Researcher: The target is an XRE family transcriptional regulator from Morganellaceae, possibly a single domain: MEYQVPDTILKILADFPPEYICYVLNLHWDVLAYNQKADLYFHFSDYCTENRNYLYLLFMDPRYKTRINDWEHTADRLLASFRRDHARAKNDPNIRKLIAKLNCSSPEFKHMWEKHEIYPPCDGVRTLNFAGKNERYEYTSLAFDLEKYNRILVYIPKDK

The starting design is a 65-residue minibinder: MSEEKTKTIELSDNARLELRKVDGEYELRLVIDEELDDKEDLKSVIKNLIKGIKNSRRYFRDLFD

Predicted structure:
């Protein structure tokens, strides 16, 4: 059976302030749901469901390199976080397929994946570039399904 | 097994935010006991959830450091 994001989670996502960037990831970082601002910033609606994966888009959509301030540093830290999630599902064929696809398609991913950089926990702040301005966001993850490790990602604007 | 430490922040009668430290990692869990069909319940959840998110780093520091 195909997983459905619970209606209550969708209601919460819809009722957050519209200036928040909100989206839902599964363990493999497939994007299961998102609000309008998340789409404006990360272009999820440009991709069919099969290709709507945050790790894939991070390396394969060139707009992410402009959107995310200091993309290379941020990508390294995100990849470290993904490895941690991967360890919990090390036999998942979807994860292996994703890694193989990225290794073949992105020299940058291949290089970073092979380095296995270790980073301290993220400070929870992300700087995004939009319309020529740097915008700072406080980034939080909310777990809501412990068996499938689905979570809501919430970016709250800082110091407006 | 290592013992988990938790703090609970009530969002409504049917929803809470749990702050946990598991194996050296901080985790925020959103727990909803029943569907939030009532508009007032949903409003309360959103208001308190935003407050909890904004204060979460302080709560983690105070609880676990």
């Amino acid at each position: 059976m195909e997983y459905q994001v619970p209606d209550t989670i969708l209601k919460i996502l819809a009722d957050f302030p519209p200036e928040y960037i909100c989206y839902v990831l599964n363990l493999h970082w497939d994007v299961l749901a998102y609000n309008q601002k998340a789409d404006l910033y990360f272009h999820f609606s440009d991709y069919c469901t099969e290709n709507r994966n945050y790790l894939y888009l991070l390396f394969m959509d060139p707009r992410y390199k402009t959107r995310i301030n200091d993309w290379e540093h941020t990508a390294d830290r995100l990849l470290a976080s993904f490895r941690r999630d991967h360890a919990r599902a090390k036999n998942d064929p979807n994860i292996r397929k994703l890694i193989a696809k990225l290794n073949c398609s992105s020299p940058e991913f291949k290089h970073m994946w092979e380095k296995h950089e270790i980073y301290p926990p993220c400070d929870g702040v992300r700087t995004l570039n939009f319309a020529g301005k740097n915008e700072r966001y406080e980034y939080t993850s909310l777990a809501f399904d412990l068996e499938k490790y689905n979570r809501i990602l919430v970016y709250i604007p800082k110091d407006k | 097994m290592s013992e988990e430490k938790t703090k609970t922040i009530e969002l409504s009668d049917n929803a809470r935010l749990e702050l946990r430290k598991v194996d050296g990692e901080y985790e925020l869990r959103l727990v909803i006991d029943e569907e939030l069909d009532d508009k007032e319940d949903l409003k309360s959840v959103i208001k308190n959830l935003i407050k909890g998110i904004k204060n979460s780093r302080r709560y983690f520091r105070d609880l676990f450091d």

How does it sit?

Modeller: Nothing here is measured: structures and binding effects alike are model predictions. The binder's third strand pairs with a target strand, L28 and L30 making backbone hydrogen bonds to the target's A143. Its helix lays L42, I46, L49, I50 and I53 across a largely hydrophobic target surface that includes I12, F16, Y20 and L142. Binder E25 and D37 form salt bridges with target R84 and K11.

Researcher: What happens in the first trial, with L42V, I46V, K47R and K54P?

Modeller: It is predicted to bind far more weakly, with no reliable pose. Two helix side chains touching the target's I12 shrink, and proline replaces a lysine resting on its I156. Proline may disrupt the helix, but no substitution is isolated.

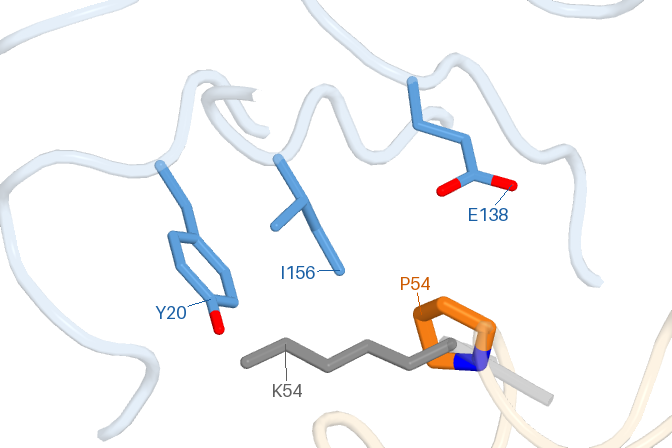
K54P overlaid on the earlier pose near Y20, E138 and I156, with old side chains gray, new ones orange and target residues blue. These views use one predicted model apiece and draw its polar contacts as dashes; the text counts only contacts that most of the models share.

Researcher: And L17A, E25R, L28V and I53Q?

Modeller: Predicted binding is again much weaker, and the placement uncertain. Binder L28 and I53 both cover the target's T140 and L142, which a shorter valine and a polar glutamine may do poorly.

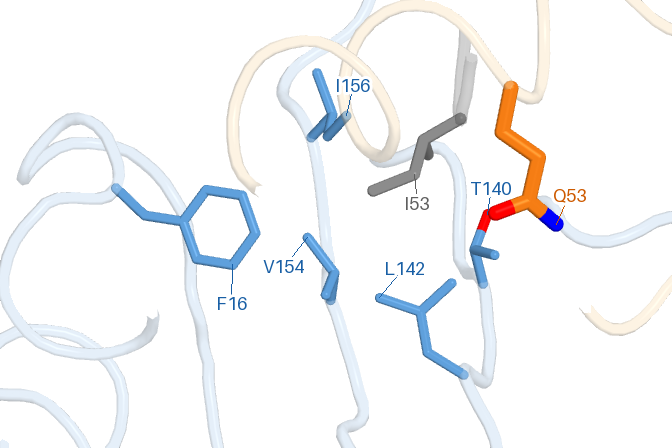
I53Q overlaid on the earlier pose near T140, L142 and I156.

Researcher: What about I32L, L36Y, L49E and R57F?

Modeller: This variant should bind far more weakly, by prediction, and has no dependable pose. E49 brings charge where leucine meets the target's F16 and L142, and F57 cannot make arginine's hydrogen bond to the target's D123 backbone. Either could contribute.

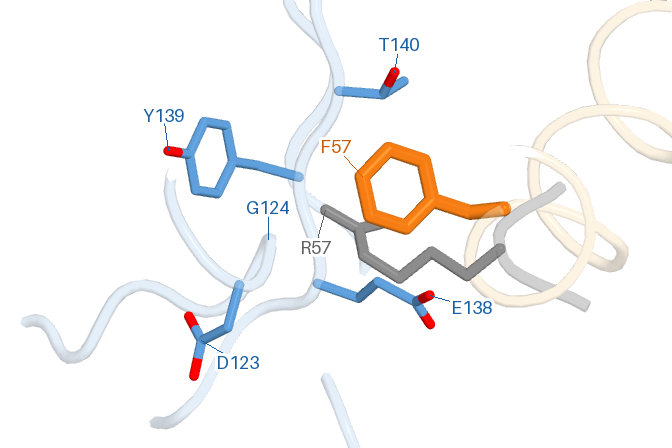
R57F beside D123, E138 and T140.

Researcher: Next, L28Y, L42I, I46V and R57K?

Modeller: It is predicted to bind more tightly and becomes the working design. Y28 keeps the strand pairing and the contacts with target T140 and L142. In the helix, I42 additionally reaches the target's D15, V46 its F16, and the unchanged V45 its I12. K57 leaves the target's D123 to lie against E138 and hydrogen-bond to T140. The helix seems better seated, though the four substitutions share the credit.

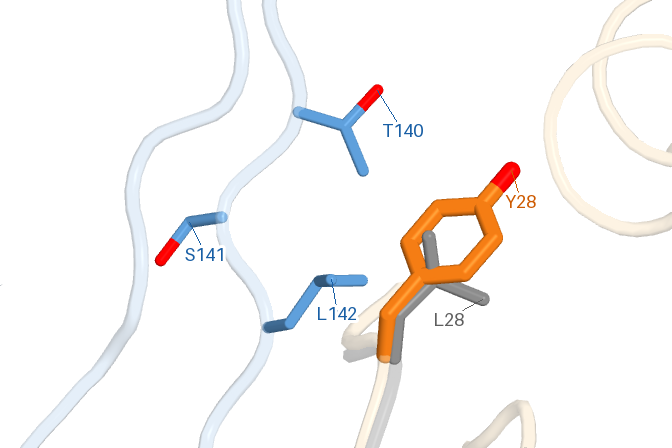
L28Y beside T140, S141 and L142.

Researcher: On that design, E27F, K43E, V45M and I50V?

Modeller: The prediction is much weaker binding, without a settled pose. Methionine may crowd the target's I12, while valine offers less to its F16, P17 and Y20. E43 could also repel its nearby D15.

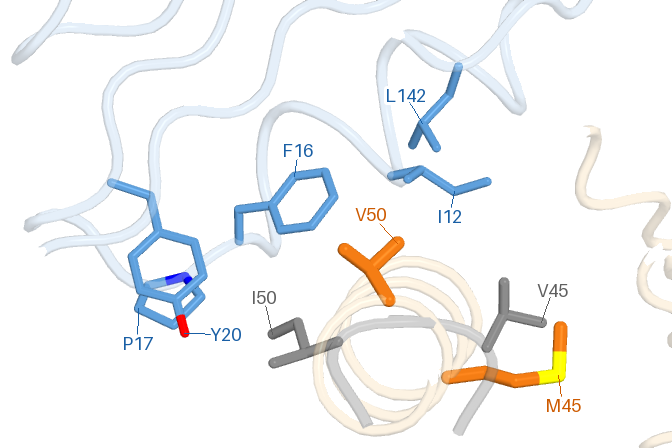
I50V and V45M overlaid on the earlier pose near I12, F16, P17 and Y20.

Researcher: How about L30F, E35D, I50V and K57R?

Modeller: Together they are predicted to bind more weakly. F30 gains packing against target I9, I12, F144 and I152, and R57 forms a salt bridge with its E138. But V50 loses the target's P17, and V45 loses its I12. Added contacts need not mean a better fit.

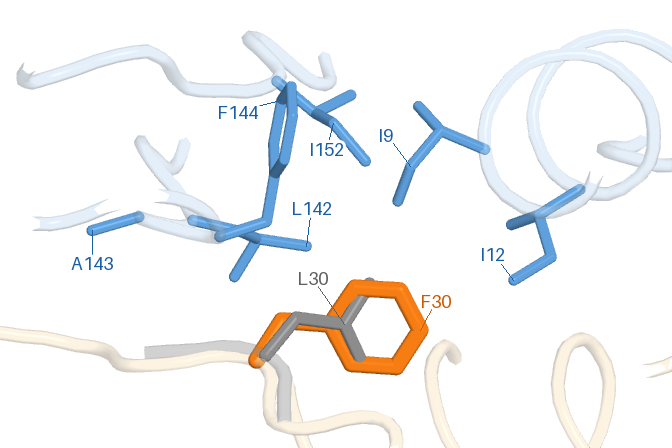
L30F among I9, I12, F144 and I152.

Researcher: What do D37F, K43I, L49F and I53L do?

Modeller: They are expected to weaken binding sharply, and the pose is unresolved. F37 cannot keep the salt bridge to target K11. Positions 49 and 53 stay hydrophobic but change shape, which may matter against the target's L142.

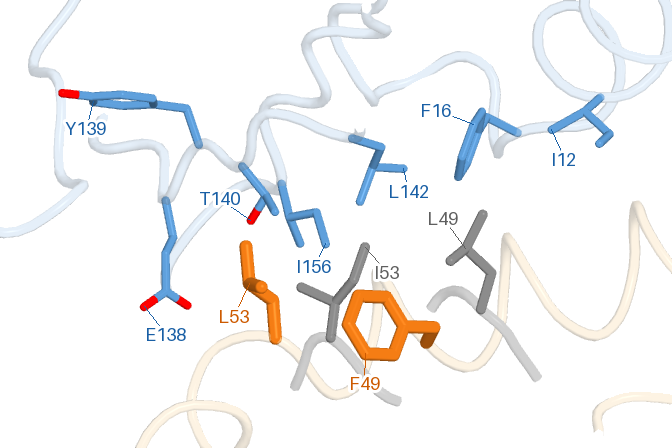
I53L and L49F overlaid on the earlier pose near F16, T140 and L142.

Researcher: And E35V, V46K, L49R and K54Y?

Modeller: That set is predicted to bind far more weakly, with no trustworthy placement. K46 and R49 put charges where the helix covers the target's I12, F16 and L142, and burying them is probably costly.

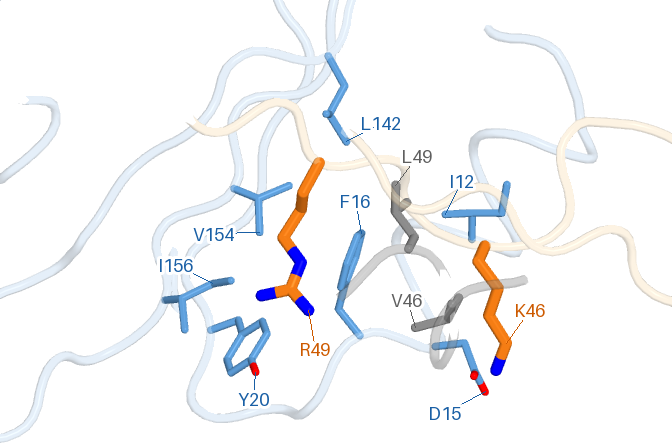
L49R and V46K overlaid on the earlier pose near I12, F16 and L142.

Researcher: Now R20W, E25R, Y28F and K54H?

Modeller: Tighter binding is predicted, so this is the new working design. F28 keeps tyrosine's contacts without the hydroxyl. R25 gives up the salt bridge to target R84 and lies against it despite the like charge, while the binder's D65 now pairs with R84. Neither W20 nor H54 touches the target steadily, and L49 loses its contact with target F16. These contacts do not clearly explain the gain.

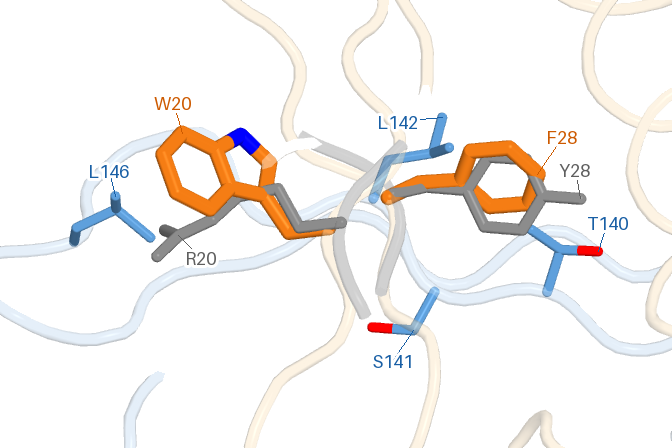
Y28F and R20W, with T140, L142 and L146.

Researcher: From there, R29D, I50V, D62E and F64V?

Modeller: The variant is predicted to bind more weakly. D29 still touches target L146, but the binder's tail loses its light contacts with target P121 and C122, and its salt bridge to R84. V50 again misses the target's P17, suggesting that isoleucine's extra carbon is useful.

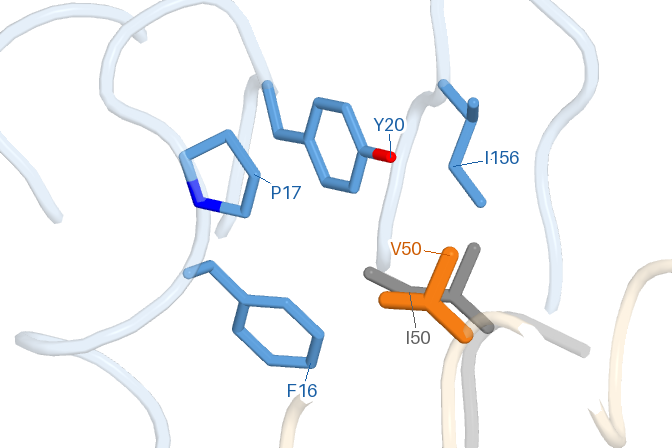
I50V beside F16, P17 and Y20.

Researcher: What about R25Y, E27V, L36K and K43R?

Modeller: Modelled binding falls steeply, and no pose is convincing. Valine cannot keep E27's salt bridge with target R88, and lysine replaces a leucine nestled against target T8. Either may hurt.

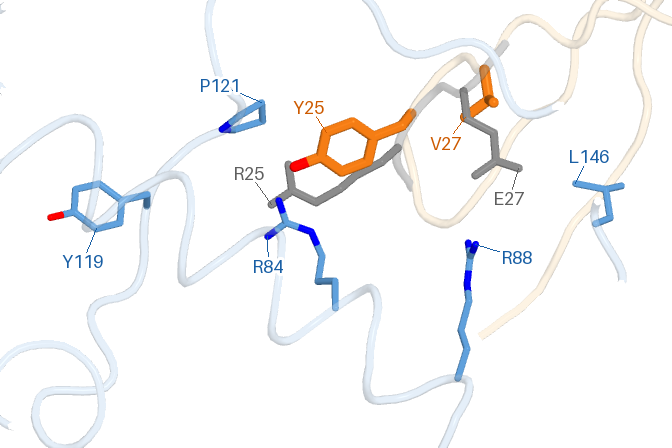
R25Y and E27V overlaid on the earlier pose near R84 and R88.

Researcher: And R29V, D37Q, L49R and K57E?

Modeller: It is predicted to bind much more weakly, in no well-defined position. R49 brings charge to the target's L142, while E57 would face its E138, plausibly repelling it.

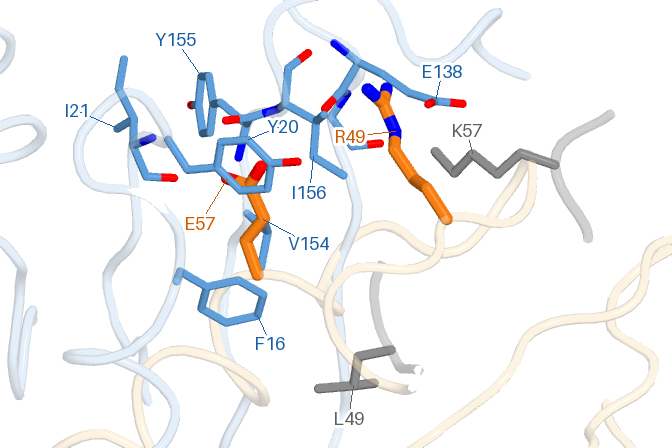
K57E and L49R overlaid on the earlier pose near F16, E138 and Y139.

Researcher: How do K43I, V46I, R61Q and L63R fare?

Modeller: Far weaker binding is expected, with the pose in doubt. R63 replaces a leucine lying on target P121. I46 merely restores the starting residue, so the cause is unclear.

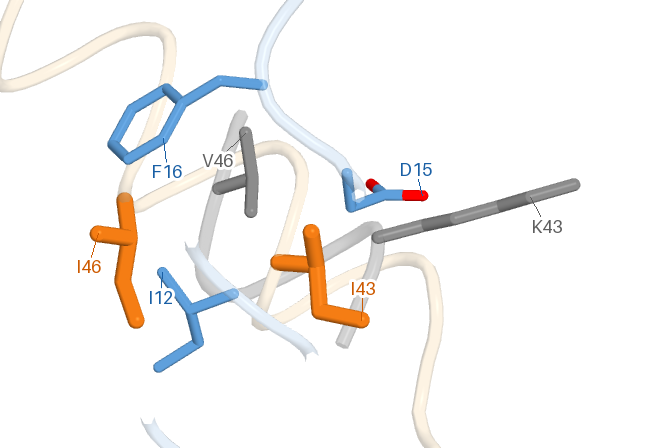
V46I and K43I overlaid on the earlier pose near I12, D15 and F16.

Researcher: Then R25F, I42W, V46H and D65L?

Modeller: This trial is predicted to bind far more weakly. W42 reaches target T8 but leaves D15, and H46 hydrogen-bonds to the target's I12 backbone but leaves F16. Binder V45 and I50 lose target I12 and P17, as though the larger rings displace the helix. L65 also forfeits the salt bridge to target R84.

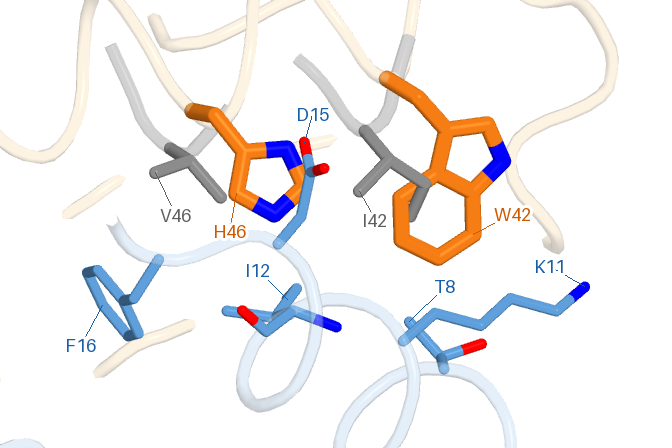
I42W and V46H beside T8, I12, D15 and F16.

Researcher: What of L17F, R25H, E27R and L36Q?

Modeller: Predicted binding is much weaker. Although F17 gains a firmer contact with target L142, R27 turns the salt bridge with target R88 into a meeting of like charges. Q36 only grazes target T8, losing the backbone hydrogen bond, and the binder's D65 parts from R84.

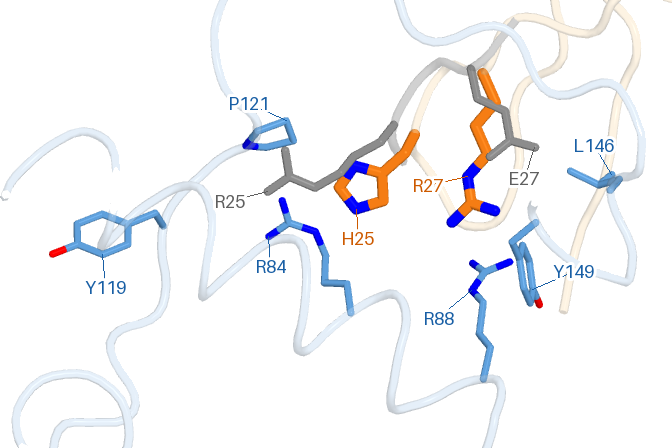
R25H and E27R near R84, R88 and P121.

Researcher: And R25Y, F28N, I42L and F64W?

Modeller: That combination is predicted to bind more weakly, even though Y25 hydrogen-bonds to target R88 and W64 settles on target P121 and C122. N28 preserves the strand pairing but loses the target's T140, and binder K57 stops packing there too. A small polar side chain probably covers this strand less well than a ring.

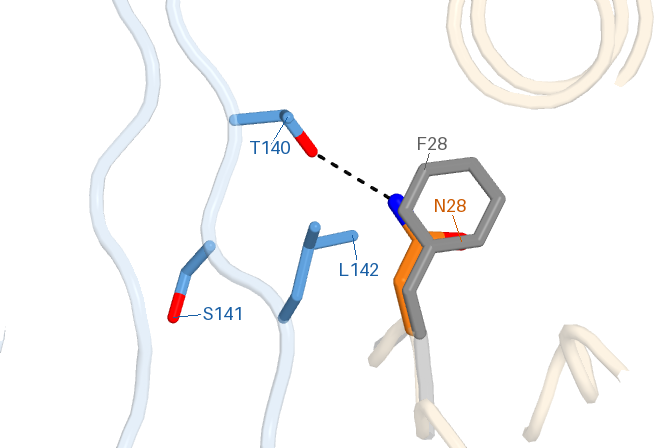
F28N beside T140, S141 and L142.

Researcher: What about E27M, E35Q, L36A and V45M?

Modeller: It is predicted to bind far more weakly, and no clear pose emerges. Q35 removes a like charge near target D7, but M27 cannot form the salt bridge to its R88, A36 offers its T8 little, and M45 may crowd its I12.

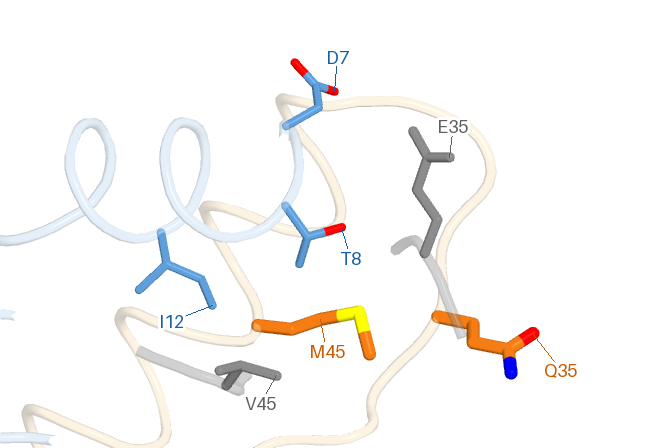
E35Q and V45M overlaid on the earlier pose near D7, T8 and I12.

Researcher: Which design is best overall?

Modeller: The working design from the ninth trial, carrying R20W, E25R, L28F, L42I, I46V, K54H and R57K. It has a confidently modelled interface and is predicted to bind more tightly than the start: MSEEKTKTIELSDNARLELWKVDGRYEFRLVIDEELDDKEDIKSVVKNLIKGIHNSKRYFRDLFD

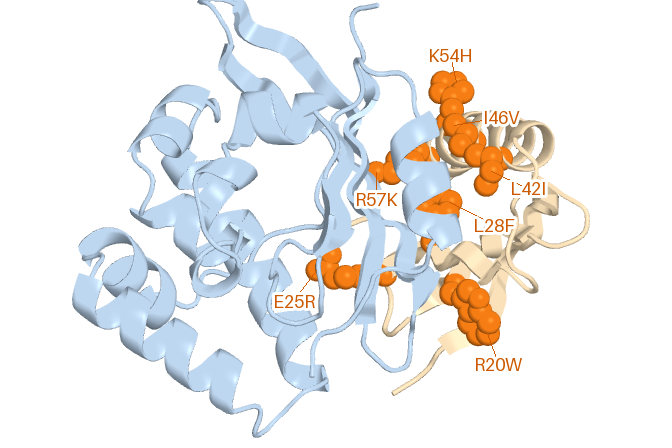
The final complex, target pale blue and binder pale orange, with side chains that differ from the start as orange spheres.

Researcher: So what does this target want?

Modeller: Substitutions always come in groups, so each preference is an inference. The predictions favor a strand pairing with the target's A143 through binder positions 28 and 30, with an aromatic ring at 28 over target T140 and L142. They favor aliphatic helix side chains, I42, V45, V46, L49, I50 and I53, across the target's I12, F16, P17, Y20 and L142. Around that core, they favor L36 on target T8, K57 by E138 and T140, and acids at 27 and 65 for R88 and R84. They disfavor charges or bulky rings on the helix's hydrophobic face, proline within the helix, shortening I50, and losing the acids that meet the target's arginines.